Researcher: This site mixes aromatic and aliphatic side chains with charged ones, so a binder has to cover greasy surface without stranding charges away from water. The target is a DinB family protein from the FCB group.

Its sequence: MNDQSRIRELLLEQLTGRNAHVDFQKAVENLSMSDLGKKPEHFPHTIWELIEHIRIAQHDIVAFSKDPDYESPNWPEGYWPESDKPDSMDEWQDSLEAIEKDHKEMEKLVKDKANDLLIPLKHGDGQTLFREAMLIVDHNAYHIGQIVQMRRVMDIW

The starting nanobody, numbered sequentially like the target: QLQLVESGGGLVQAGGSMRLSCAASGSIYLYRVGWHRQAPGKQRELVAAIYYGKTNYDDSVKGRFTISRDNTKNTVYLQMNSLKVEDTAVYYCARYIPFEPEIAYWGQGTQVTVSS

In silico complex, binder last:
């Protein structure tokens, strides 16, 4: 507990995008309805599918961290959307807002000094808040990288 | 990098039981891990997976097979009861890419043969 203030600070820097990578907002800006539903040759997913995958996985992490009664989606199909594109640009914006909301929620959990970062969660199987936050950073960075490369191939970066 | 080594396979009579083990060279408790099998002439198929105590089973093995893990030993188990001839296959241990169905690491496989 004594040394967690520096760990908490560094973890928050990773979560808030003050690191060496293109951040989420930059990766998803200026995309049209047609861009969101395209699947370039040799890519298995559309940008919409990757964003929904990020939203679902991040929500799973945040909800699990907060609620001992939370039930994860069925794996693997529940971690992906049913459609390869949004129904509307409103649905796209709703997805981005949900991602931001859950991301801010994890930041709040990490900022709260009453939360021990390194003691396993009582309702988990060894997970710590530190591990859950790092998983958000790791998973989002992986798929943001995919989105940026898709945009380069599609000549919209 | 991460190595997965299966053991415990062999010959067993129909109706019998067998326990497979998968030893990992590194920590696996943070990841979804599971078992796949490949019967002669067929493609690999998911048998069971476990992630933080949540388990998934193929319908053909529900009630007969149990996946579990020991995080202190970096080991995953498949307890197979009431074995049938159709359970004959090479059984593979697998660790998944986070939140995806794709496999990051496969084991070498262990043969299970169920005789009538």
């Amino acid at each position: 507990m004594n040394d967690q203030s520096r760990i908490r600070e560094l973890l928050l820097e990773q979560l808030t995008g003050r690191n060496a990578h293109v951040d989420f907002q930059k990766a998803v800006e200026n995309l049209s309805m047609s861009d969101l539903g395209k699947k370039p040759e040799h890519f298995p997913h559309t940008i919409w599918e990757l964003i929904e995958h990020i939203r679902i996985a991040q929500h799973d992490i945040v909800a699990f961290s907060k609620d001992p009664d939370y039930e994860s989606p069925n794996w693997p199909e529940g971690y992906w959307p049913e459609s390869d594109k949004p129904d509307s640009m409103d649905e796209w914006q709703d997805s981005l807002e949900a991602i931001e909301k859950d991301h801010k929620e994890m930041e709040k959990l990490v900022k709260d000094k009453a939360n021990d970062l390194l003691i396993p969660l009582k309702h988990g199987d060894g997970q710590t808040l530190f591990r859950e936050a790092m998983l958000i950073v790791d998973h989002n960075a992986y798929h943001i990288g995919q989105i940026v490369q898709m945009r380069r191939v599609m000549d919209i970066w | 990098q991460l190595q997965l080594v299966e053991s415990g396979g062999g010959l067993v009579q129909a109706g019998g039981s067998m326990r497979l083990s998968c030893a990992a060279s590194g920590s696996i408790y943070l990841y979804r891990v599971g078992w796949h099998r490949q019967a002669p002439g067929k493609q690999r198929e998911l048998v069971a997976a476990i992630y933080y105590g949540k388990t998934n089973y193929d319908d053909s093995v529900k009630g007969r097979f149990t996946i579990s893990r020991d995080n202190t030993k970096n080991t995953v188990y498949l307890q197979m009861n009431s074995l049938k001839v159709e359970d004959t296959a090479v059984y593979y241990c697998a660790r998944y890419i986070p939140f995806e169905p794709e496999i990051a690491y496969w084991g070498q496989g262990t043969q299970v043969t169920v005789s009538s």

Modeller: Every structure and binding outcome here comes from computation, not measurement. Each design builds on the template, the best sequence so far. Residues are the nanobody's unless marked as the target's.

Researcher: Is Y52→R, in CDR2, an upgrade?

Modeller: Yes, a predicted upgrade, and it becomes the template. Tyrosine rests against target Q127, whereas arginine forms salt bridges with target D60 and E132, lies against target F64 and hydrogen-bonds to target S72. Pairing with those acids probably outweighs K54's lost hydrogen bonds to the target backbone.

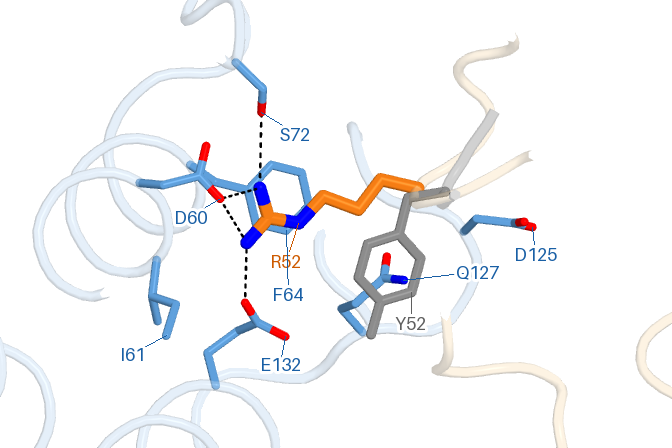
Y52→R, old side chain gray and new orange, with target D60, F64, S72, Q127 and E132 in blue. Throughout, dashed lines are the polar contacts of just the one model drawn; the text follows the consensus of the predictions, so the two can differ.

Researcher: Assess whether N56→V, also in CDR2, damages binding.

Modeller: It doesn't; predicted binding is stable, and the template stays. Either side chain only grazes target W75, so little seems to be at stake here.

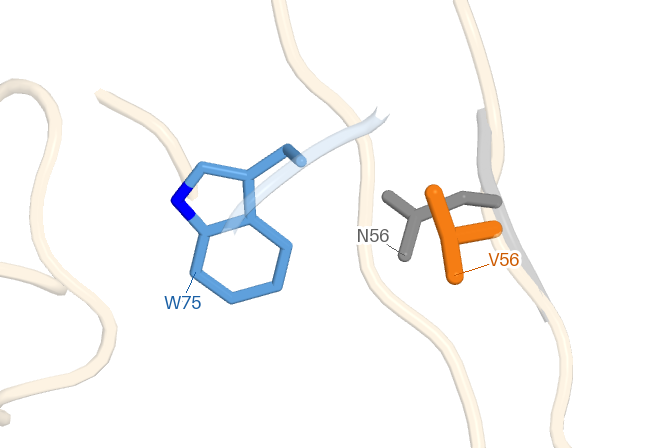
N56→V beside target W75.

Researcher: Does E100→Y, in CDR3, represent an improvement?

Modeller: No; modelled binding is neither better nor worse, so E100 stays. Tyrosine keeps the hydrogen bond to target H143 and adds packing against target Y142 and H143. Other contacts come and go, with P98 leaving target L135, and the changes may cancel.

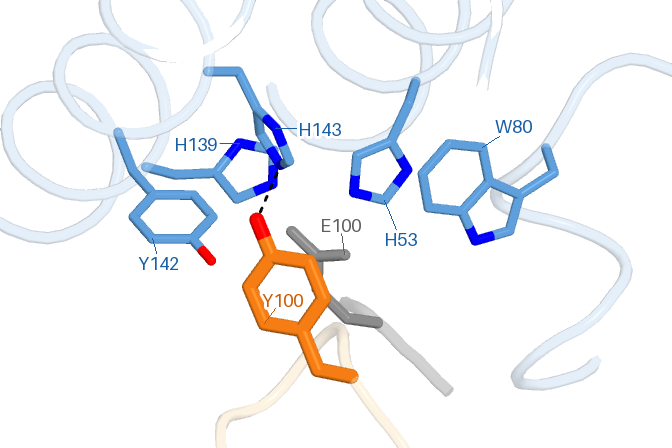
E100→Y near target Y142 and H143.

Researcher: Label R52→Q as gain, loss or neutral.

Modeller: A predicted loss. Glutamine still touches target F64 but, being uncharged, gives up the salt bridges to target D60 and E132. That points to charge as arginine's advantage, and R52 remains.

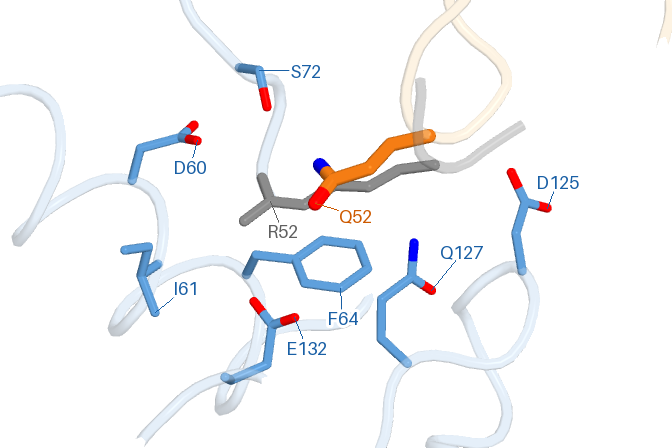
R52→Q with target D60, F64 and E132.

Researcher: Is Y96→L, in CDR3, harmful or helpful?

Modeller: Neither, the prediction suggests, so Y96 stays. Leucine takes over tyrosine's contact with target W75, which implies that an aromatic ring is not essential here in this template.

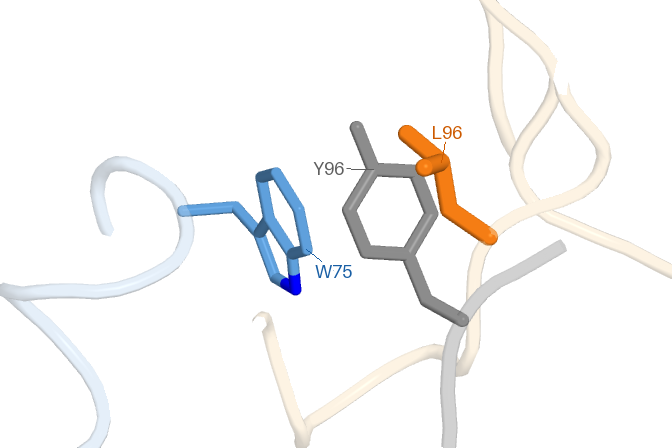
Y96→L beside target W75.

Researcher: Is R32→P, in CDR1, an upgrade?

Modeller: Yes, a computed upgrade, and it is carried forward. Both residues touch target W75, but with proline, A49 and Y51 also reach that tryptophan, and Y51 meets target Y79. Replacing a long, charged side chain with a compact, nonpolar one plausibly lets its neighbours close around the indole ring.

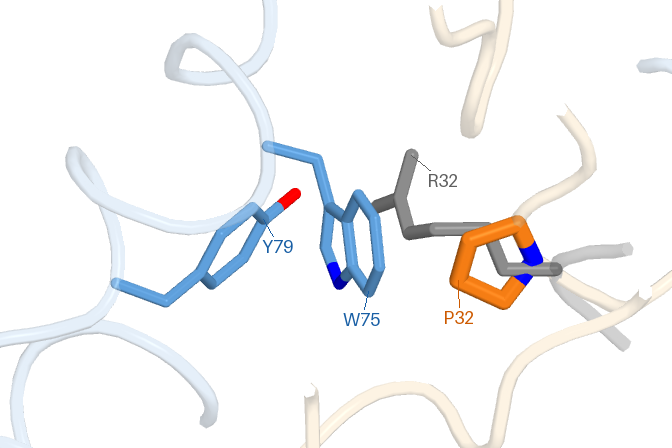
R32→P with target W75 and Y79.

Researcher: Assess whether P32→H + Y96→F damages binding.

Modeller: It does; predicted binding suffers, and the template stands. Both positions still contact target W75, and histidine adds target Y79, but Y51 loses its hold on both rings. Histidine may crowd it out, although the effects of the two substitutions cannot be separated.

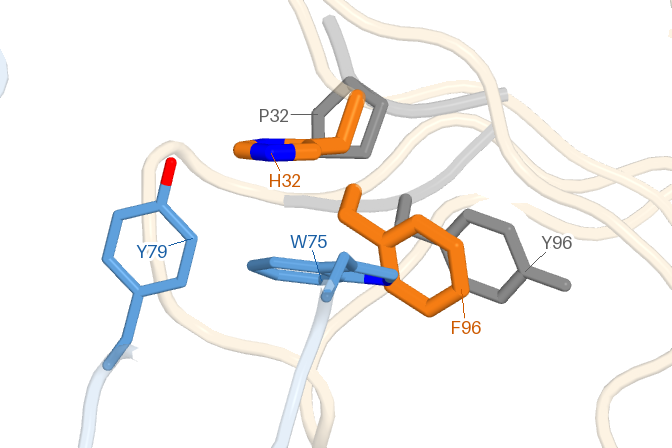
P32→H + Y96→F with target W75 and Y79.

Researcher: Does Y96→V represent an improvement?

Modeller: No, a predicted regression, so Y96 stays. Valine touches target W75 as tyrosine does, and nothing shifts elsewhere, so the contacts don't explain the drop.

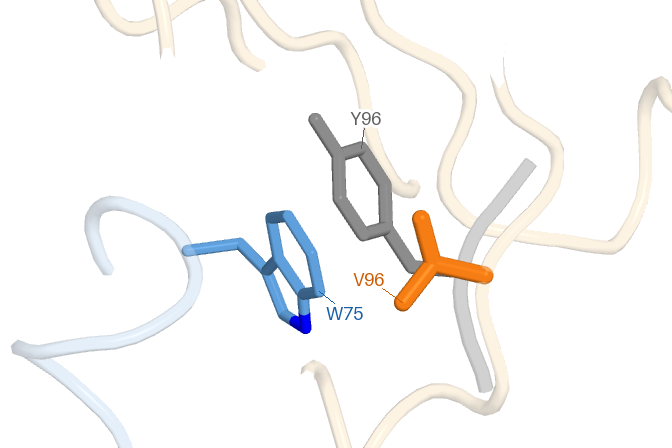
Y96→V beside target W75.

Researcher: Label I97→G + F99→Y, both in CDR3, as gain, loss or neutral.

Modeller: A modelled gain, and both enter the template. Position 97 only brushes target W75 before and after. Y99 keeps phenylalanine's contacts with target A57, Y79, L135 and H139, adds target I61, and hydrogen-bonds to target D60 and, through its backbone, target H53. The hydroxyl may suit this partly polar pocket, or glycine may let the loop settle; neither is tested alone.

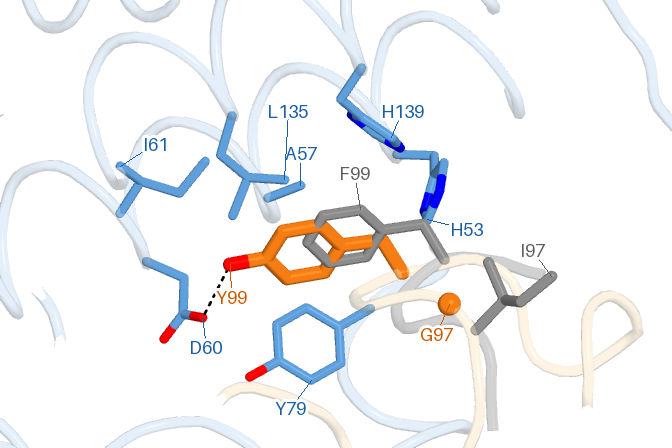
I97→G + F99→Y with target H53, A57, D60, I61, Y79, L135 and H139.

Researcher: Is P32→H + K54→R harmful or helpful?

Modeller: Harmful, going by the prediction, and neither is kept. In CDR2, lysine's salt bridge to target E71 and hydrogen bonds to target S72 and N74 give way to arginine's bond to the backbone of target Y70. Histidine still touches target W75, but Y51 again leaves target W75 and Y79. Either disruption could be responsible.

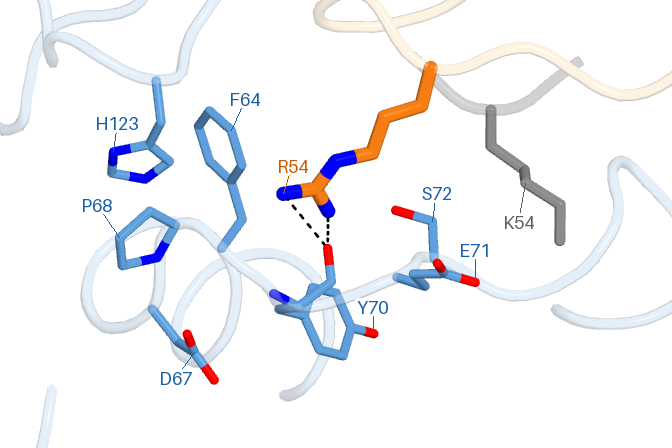
K54→R near target Y70, E71 and S72.

Researcher: Is Y96→I an upgrade?

Modeller: No, a large predicted downgrade, leaving the template unchanged. Isoleucine maintains contact with target W75, yet Y51 comes away from target W75 and Y79. Isoleucine and valine both branch next to the backbone, unlike the tolerated leucine, so that shape may fit poorly. The leucine design uses an earlier template, though, which weakens the comparison.

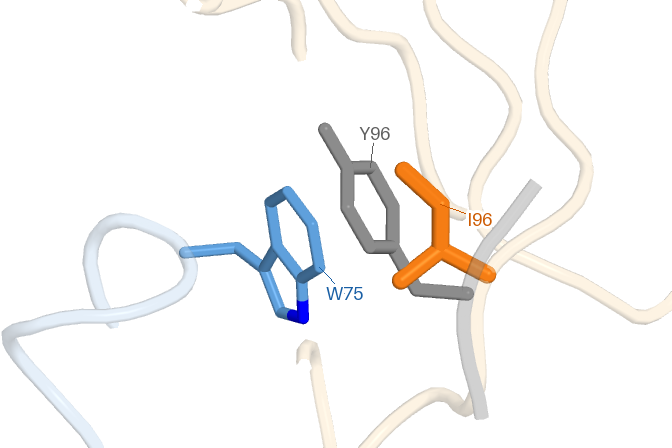
Y96→I beside target W75.

Researcher: Assess whether Y29→G + P98→I, in CDR1 and CDR3, damages binding.

Modeller: It doesn't; computed binding improves, and this becomes the template. Glycine gives up tyrosine's contact with target G126. Isoleucine, like proline, touches target L135 and bonds through its backbone to target W75. Hydrogen bonds form from N71 to target D125 and from E100 to target Y142, while Y99 loses those to target H53 and D60. The loops may be reseating, but the contacts single out neither substitution.

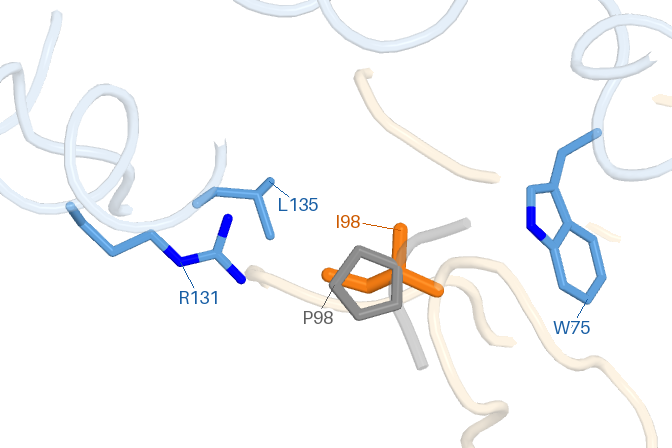
P98→I with target W75, R131 and L135.

Researcher: Does Y51→V, in CDR2, represent an improvement?

Modeller: No, a severe regression in the model, so Y51 stays. Tyrosine spans target W75 and Y79, whereas valine reaches only the tryptophan, and R52 loses packing against target I61 and S72. A large ring seems necessary to bridge the target's aromatic pair.

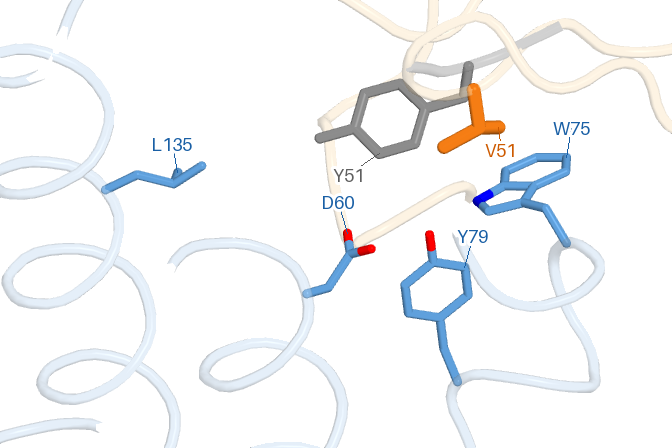
Y51→V with target W75 and Y79.

Researcher: Label K54→Y + P101→T as gain, loss or neutral.

Modeller: A large predicted loss, and the template holds. Tyrosine still lies against target E71 and S72 but lacks lysine's hydrogen bond to target N74. In CDR3, threonine keeps proline's contact with target P76 but not with target W75. Either loss, or both, could matter.

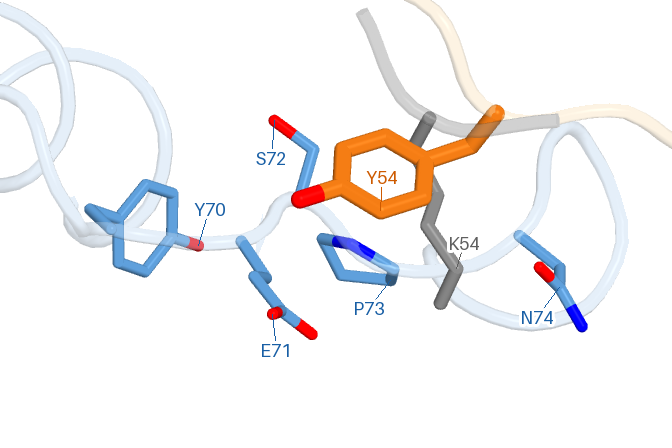
K54→Y near target E71, S72 and N74.

Researcher: Is K54→T harmful or helpful?

Modeller: Neither, according to the model, so K54 stays. Threonine gives up target E71 and N74 but remains against target S72 and hydrogen-bonds to its backbone. A positive charge therefore looks dispensable here, perhaps because the new bond compensates.

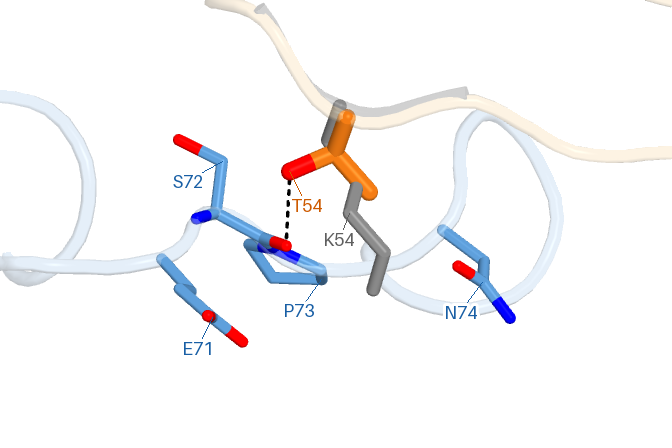
K54→T near target E71, S72 and N74.

Researcher: Is R52→H an upgrade?

Modeller: No, a predicted downgrade, and R52 is retained. Histidine preserves contact with target F64 and S72 but forfeits the salt bridges to target D60 and E132, and R69 loses its own to target D125. Shorter and mostly uncharged, histidine probably cannot serve those acids as arginine does.

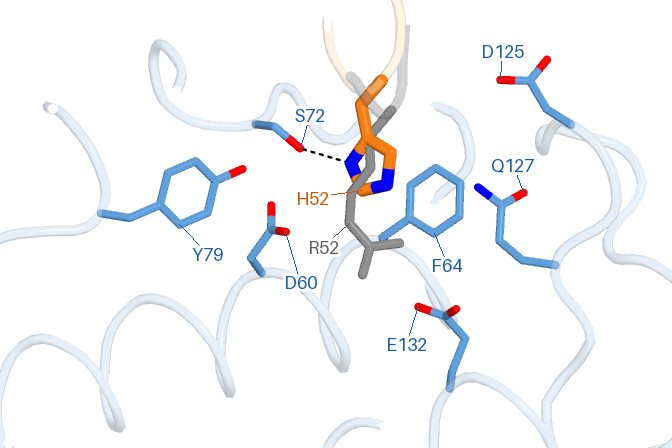
R52→H with target D60, F64, S72, D125 and E132.

Researcher: Which design is best overall?

Modeller: The one carrying Y29→G + R32→P + Y52→R + I97→G + P98→I + F99→Y. Its predicted binding is far better than that of the starting nanobody, and its interface is modelled with confidence.

Its sequence: QLQLVESGGGLVQAGGSMRLSCAASGSIGLYPVGWHRQAPGKQRELVAAIYRGKTNYDDSVKGRFTISRDNTKNTVYLQMNSLKVEDTAVYYCARYGIYEPEIAYWGQGTQVTVSS

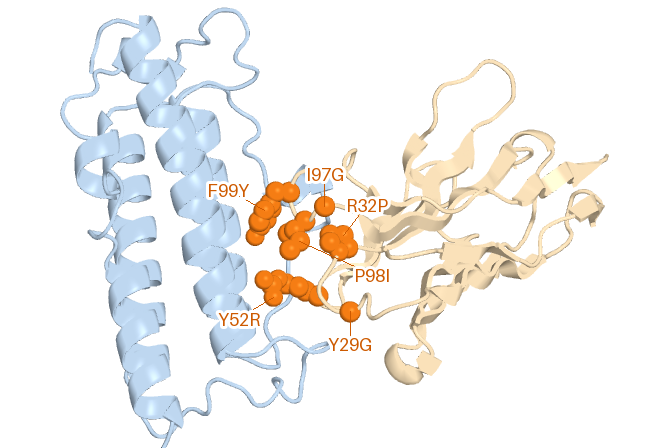
The final complex, target pale blue and binder pale orange, with side chains that differ from the start as orange spheres.

Researcher: What does this target want from a binder?

Modeller: The predictions favor a snug, largely nonpolar enclosure for target W75, built from P32, A49, Y51, Y96 and P101. That means compact proline at 32 and a large ring at 51 that also reaches target Y79. They also favor arginine at 52, pairing with target D60 and E132 despite the like charge of nearby target R131.

In CDR3, Y99 sits among target H53, A57, Y79 and H139, and I98 covers target L135, though each arrives alongside a glycine substitution and cannot take sole credit. There is some latitude for threonine at 54 and, in an early template, valine at 56 or tyrosine at 100.

The predictions disfavor tyrosine, glutamine or histidine at 52, valine at 51, and valine or isoleucine at 96. Histidine at 32 is suspect too, though it appears only in paired substitutions: each time, Y51 loses its contact with target W75 and Y79.